Engineer: The target is a diguanylate cyclase from unclassified Gemmatimonadota, possibly just one domain of it.

Target sequence: MTRSRCIYLDIDHFKQYNDKNGHAEGDAVLVKMARFLMRHVRAEEAVVRVGDDEFLVVLCNSDEDQTEHVVARLSAAAPTSAPVPFSMGWAARRNGETFENTVVRADHQLLAVRVDERRDLQKRRKKARPR

Starting minibinder: QSLLLDILKYVLKYAKKKENEPSSGGAIMIFYMIERHILGGEFIDEDFDLEKAEKMKDPKKLKKLRDKHIKKVEKVIKKLEKEQ

Predicted structure:
Amino acid sequence: MTRSRCIYLDIDHFKQYNDKNGHAEGDAVLVKMARFLMRHVRAEEAVVRVGDDEFLVVLCNSDEDQTEHVVARLSAAAPTSAPVPFSMGWAARRNGETFENTVVRADHQLLAVRVDERRDLQKRRKKARPR
Amino acid sequence: QSLLLDILKYVLKYAKKKENEPSSGGAIMIFYMIERHILGGEFIDEDFDLEKAEKMKDPKKLKKLRDKHIKKVEKVIKKLEKEQ
């Protein structure tokens, strides 16, 4: 089903980066991140800044497969082309839902992904530790 | 309300919160990229030099550029609201 969908993106550990490198370097990272996003999304897909280290990619009339392809493309390009690591979450706009609430749900999904990644990493460490 | 109007209003909400960040050339770059990317070719400010903005360090000039772009987005919102 095609719907408006949004991808919420958050730069990993951006405060730590600024503390180590200074705010001028942090600003440069934000510019490079914006350029990375704009290079890897289509012209009809919007890139907007929504927080100090937070971006939103808005997909008009997308289905779940198209959204997953955009996320996969950004993830695959990130190690070679992104200035810093980042995390993503996404949501589809529901009938009668405000755009703002759709963004909140994408942000919540990002948090859930980070929690699952931490649990998986801890399981790997416990499994590898006796060796 | 159309998706484009939703996006533009969301952009302004954040942009207006950053009134205390006038010295960042990166902030101006982000606004230019958003304006160009969202509004497409018909609303691009052809006088805006991305490389010059990236190198700009004068906080007063940076704030003036940000305010100019905010006003552009506001005009687009008003135009779109009249067309609805």

Analyst: All structures and binding effects here are inferred by computation, not observed.

Engineer: Briefly: binder replacements D6→Y, G26→A and I34→L, and binding?

Analyst: They greatly impair predicted binding. In the starting design, D6 forms a salt bridge with target R93, G26 grazes target D27 and V31, and I34 rests on target V48. Tyrosine cannot keep that charge pair, but no reliable pose emerges to single out a cause.

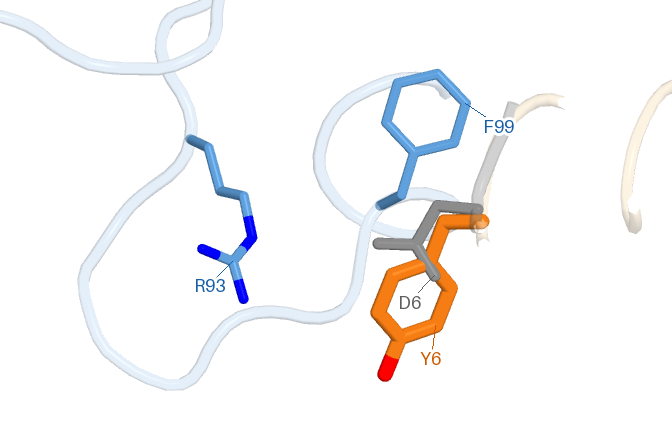
D6→Y near target R93 and F99, with the old side chain gray, the new one orange and target residues blue. Here and below, any dashes link polar atoms that lie close in one sampled model; the discussion ignores those that don't recur across predictions.

Engineer: How do D6→E, Y32→L and I38→S change affinity for the target?

Analyst: They probably leave it about unchanged, so the starting design remains the incumbent. Glutamate keeps the negative charge, the bridge to target R93 and the packing on target F99. Binder position 32 makes no lasting contact either way, while S38 gives up isoleucine's contact with target A46.

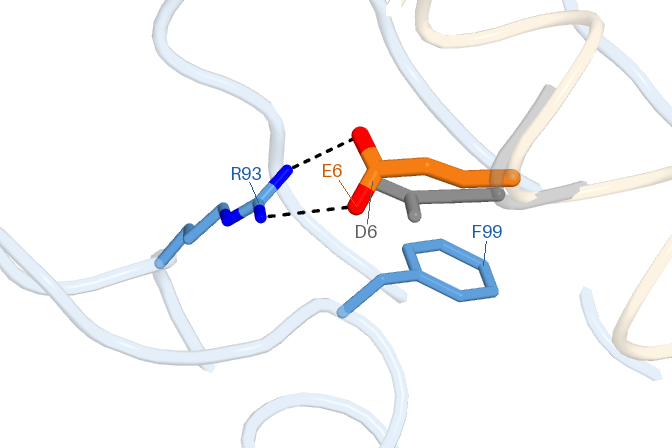
D6→E beside target R93 and F99.

Engineer: With Y10→E, K18→E and M33→L, does the binder become less sticky?

Analyst: Yes, far less, by prediction, and its placement becomes uncertain. Binder Y10 lay against target V50, F99, E100 and V103, K18 paired with target D52, and M33 touched target A34 and M38. The new glutamates plausibly bring negative charge to a largely greasy patch and near acidic residues.

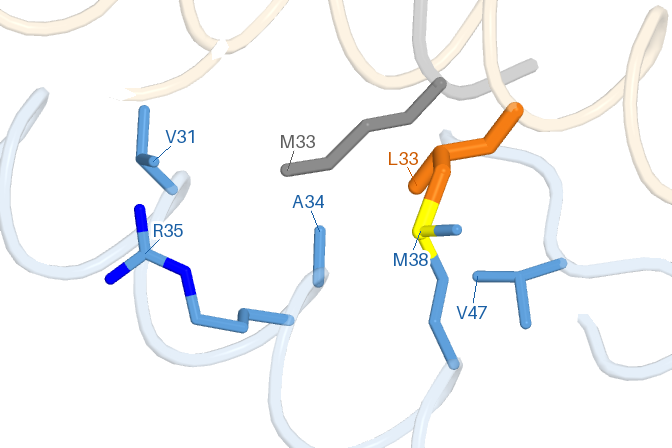
M33→L near target A34, R35 and M38.

Engineer: Following D6→R and G26→S, how does the binder compare with the incumbent?

Analyst: It is predicted to bind far worse, with no dependable pose. Binder G26 made little contact, whereas arginine at position 6 would face target R93 with like charge. Repulsion is a reasonable guess.

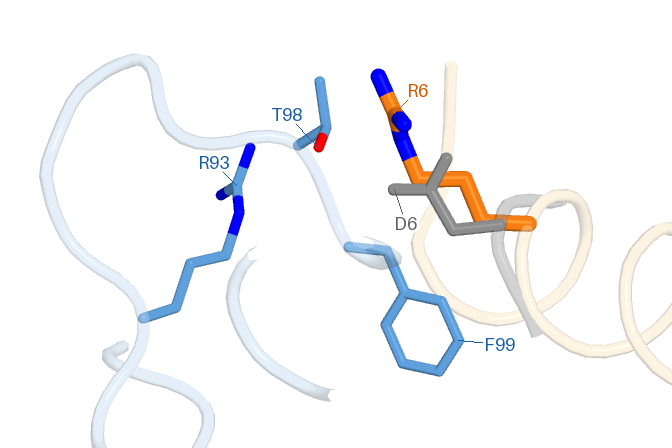
D6→R near target R93, T98 and F99.

Engineer: Does the variant with D6→Q and M29→F enhance binding?

Analyst: No, it reduces predicted binding. Neutral Q6 still packs on target F99 and hydrogen-bonds to its backbone, but the bridge to target R93 is gone. Binder position 29 moves from target V31 to R35 and M38, and binder L3 loses target V58. The new hydrogen bond apparently cannot offset these changes.

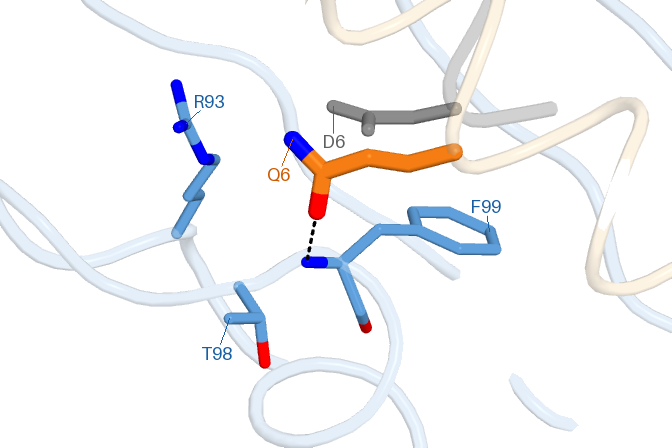
D6→Q beside target R93, T98 and F99.

Engineer: Briefly: I7→V, Y10→D and Y14→F, and binding?

Analyst: They severely impair it in the model, leaving no trustworthy pose. All could weaken the first helix's grip. Valine shortens a side chain that reached target V58 and F99, aspartate puts charge where a ring packed, and phenylalanine lacks the hydroxyl available for hydrogen bonding near target R49 and G51.

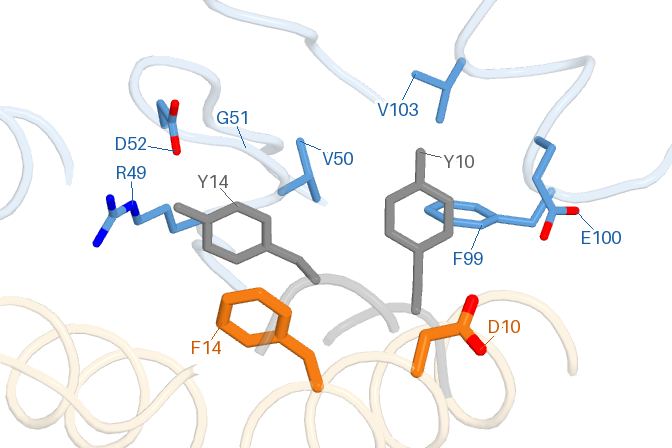
Y10→D and Y14→F near target R49, V50, G51, F99 and V103.

Engineer: How do L3→S and M33→Y change affinity?

Analyst: They probably lower it, and the pose is unresolved. Binder L3 nestled against target S4, V58, C60 and F99, which a small polar serine would cover poorly. Tyrosine might also crowd target A34 and M38, where methionine sat.

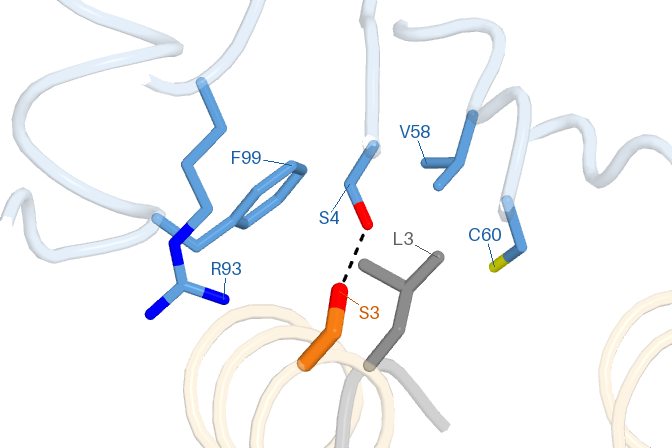
L3→S near target S4, V58, C60 and F99.

Engineer: With I7→N and I38→M, does the binder become less sticky?

Analyst: Yes, it is expected to. N7 keeps isoleucine's contacts with target V58 and F99 and adds a hydrogen bond to target S4, while M38 on the binder still meets target A46. However, binder L3 loses target S4, V58 and F99, suggesting that a polar neighbour unsettles this hydrophobic cluster.

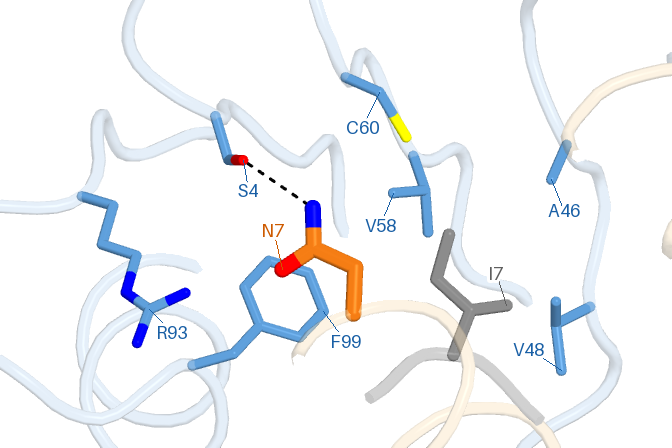
I7→N among target S4, V58 and F99.

Engineer: Following H37→K and L50→A, how does the binder compare with the incumbent?

Analyst: It binds far better in the prediction and becomes the new incumbent. Histidine packed on target M38, A46 and V47 and hydrogen-bonded to the backbone of target E45. Lysine keeps M38 and bonds to the target backbone at R42, A43 and E45. Its long, flexible chain and charged tip seem suited to that loop's carbonyls.

Binder L50 only brushed target R35, and alanine makes no lasting contact. Binder I30 also gains target L30 and V31, while I7 trades target F99 for A46. Lysine is the likelier contributor, though the replacements are not separated.

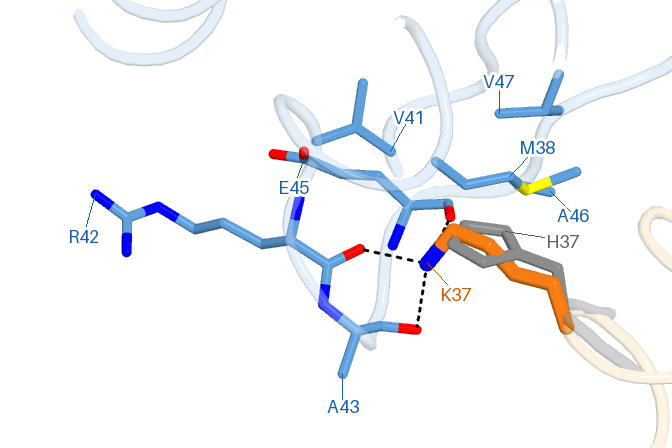
H37→K beside target M38, R42, A43 and E45.

Engineer: Does adding D6→Y and I38→W to that incumbent enhance binding?

Analyst: No, it sharply reduces computed binding. Y6 touches target F99 but forfeits the bridge to target R93. W38 reaches only target A46, as isoleucine did, while binder I7 loses that residue and I34 loses target R49. Both the missing charge and the added bulk may hurt.

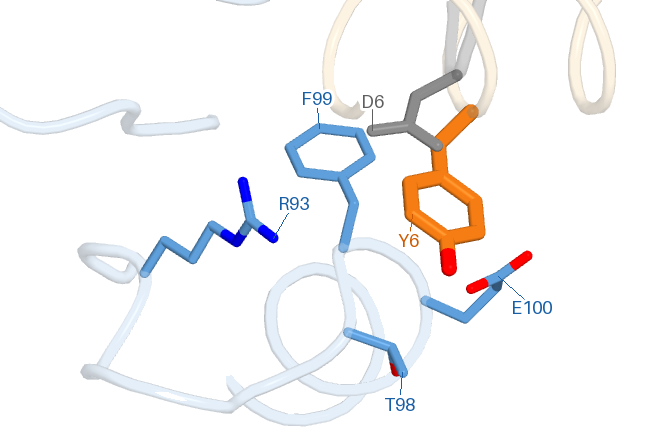
D6→Y beside target R93, F99 and E100.

Engineer: Briefly: D6→G and I30→V, and binding?

Analyst: They strongly impair predicted binding. Glycine drops the bridge to target R93, scarcely reaches target F99 and may loosen the helix. V30 keeps target L30, V31 and R49 but loses A34. A new salt bridge from binder K13 to target E100 does not rescue the variant.

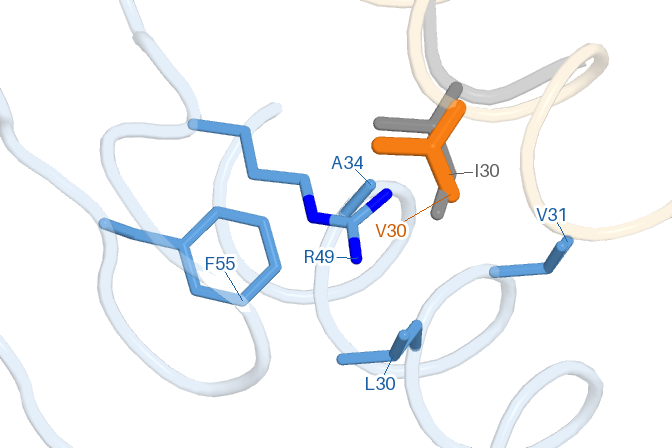
I30→V near target L30, V31, A34 and R49.

Engineer: How do I30→M, I34→M and E54→D change affinity?

Analyst: They probably lower it greatly. The methionines keep the isoleucines' contacts, with M30 adding target F55 and M34 adding target M38. The shorter D54 loses glutamate's salt bridge to target R35. That loss, or the cost of ordering flexible methionines, may outweigh the extra packing.

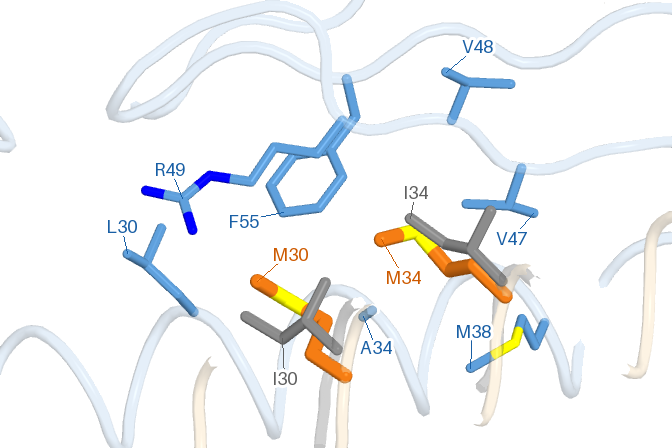
I30→M and I34→M near target L30, M38, V48, R49 and F55.

Engineer: With G26→S, A27→D and M33→L, does the binder become less sticky?

Analyst: No, it is predicted to become stickier, and this variant takes over as incumbent. Binder A27 hardly reached target R49, but aspartate forms a salt bridge with it. Binder S26 packs on the target's D27, where glycine only skimmed V31. L33 rests on target R35 as methionine did, and binder M29 gains target V31.

The new charge pair is an appealing explanation, but it is not isolated. G26→S and M33→L each appeared earlier in poorly faring variants, so a combination's result need not apply to every member.

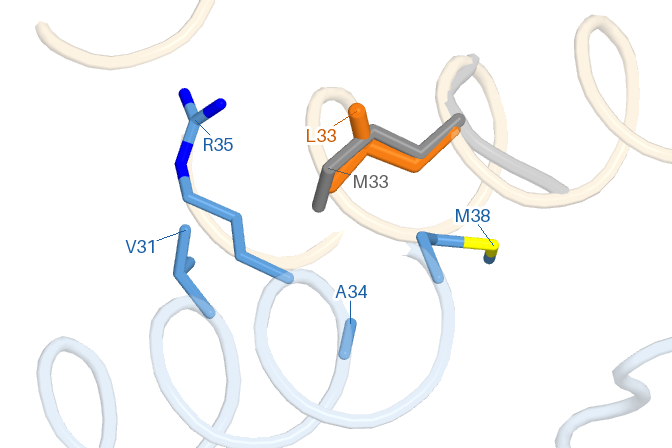
M33→L near target V31, A34, R35 and M38.

Engineer: Following S26→I, M29→K and I38→Y, how does the binder compare with the incumbent?

Analyst: Its modelled binding is much worse. I26 adds target V31, and Y38 keeps target A46 while bonding to the backbone of target V47. But K29, still on target V31, brings positive charge close to target R35. Binder S24 also loses its hydrogen bond to target D27, and K37 its bond to target R42. Repulsion and those losses plausibly dominate.

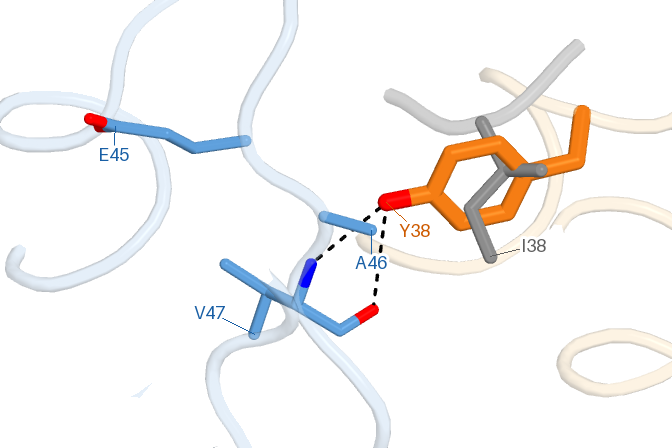
I38→Y beside target E45, A46 and V47.

Engineer: Does the variant with Y10→M, I34→T and K37→I enhance binding?

Analyst: No, predicted binding falls. M10 keeps target F99 and V103 and finds L56, but abandons V48, V50 and E100. T34 holds target V47 while losing M38, V48 and R49. I37 packs along the target loop without lysine's hydrogen bonds. Any of these could contribute.

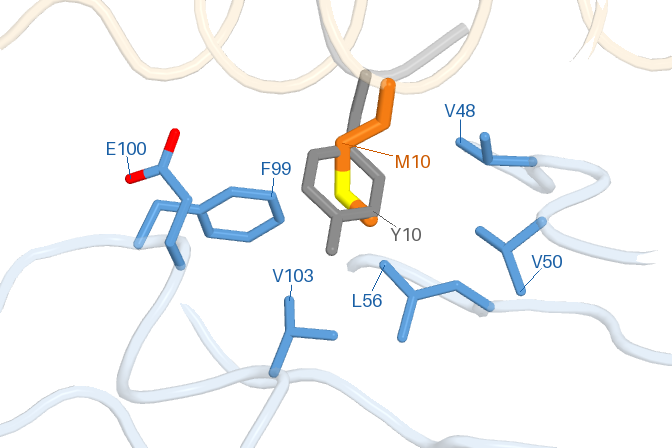
Y10→M among target V48, V50, L56, F99 and V103.

Engineer: Briefly: I7→V, Y10→F and K37→G, and binding?

Analyst: They impair it, according to the prediction. V7 keeps target V58 but loses A46, and F10 retains tyrosine's contacts except target V48. Glycine gives up both lysine's packing on target M38 and its loop bonds, which looks like the largest loss.

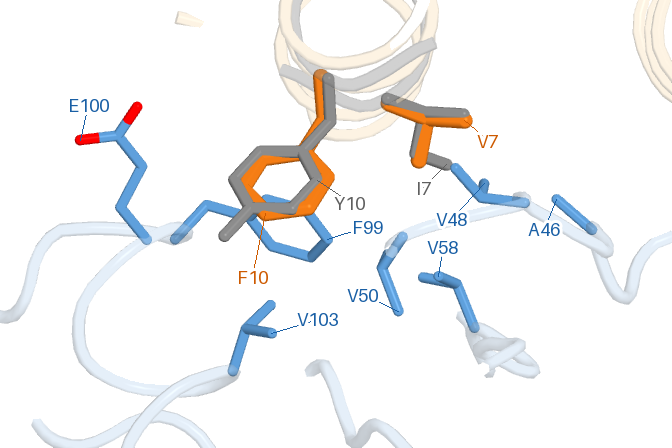
Y10→F and I7→V near target A46, V48, V58 and F99.

Engineer: Which design is best overall?

Analyst: The one carrying G26→S, A27→D, M33→L, H37→K and L50→A. It has a confidently modelled interface and is predicted to bind far better than the starting design.

Final sequence: QSLLLDILKYVLKYAKKKENEPSSGSDIMIFYLIERKILGGEFIDEDFDAEKAEKMKDPKKLKKLRDKHIKKVEKVIKKLEKEQ

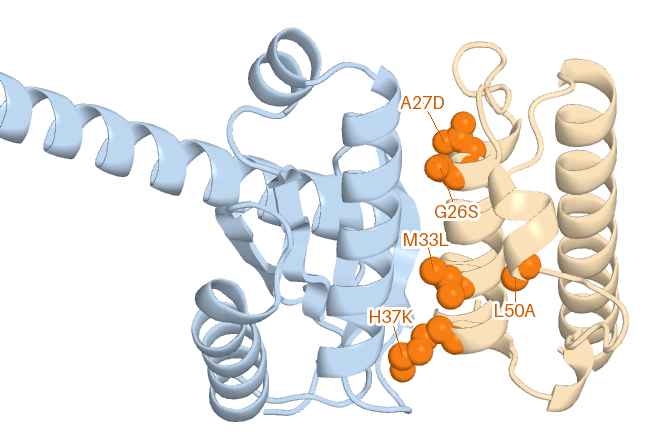
The whole final complex, with the target pale blue, the binder pale orange and side chains that differ from the start as orange spheres.

Engineer: What does this target want from a binder?

Analyst: The predictions favor hydrophobic packing bordered by matched polar contacts, though every variant combines replacements, so individual preferences are inferred. On the binder's first helix, keep nonpolar L3, I7 and V11 against target V58, C60, A46 and V48. Keep tyrosine at 10, against target V50, F99 and V103, and at 14, beside target R49. On the second helix, isoleucines at 30 and 34 suit the surface around target L30, V31, V47 and V48.

Around that core, the predictions favor aspartate or glutamate at binder position 6 for target R93, aspartate at 27 for target R49, and lysine at 37 for the target backbone at R42, A43 and E45. Serine at 24 supplies a hydrogen bond to target D27, and glutamate at 54 can reach target R35.

They disfavor losing the acid at binder position 6, placing acid at 10 or positive charge at 29, and putting polar residues at 3, 7 or 34. Large rings at 38 also appear only in variants predicted to bind far worse, whereas serine there seems tolerated.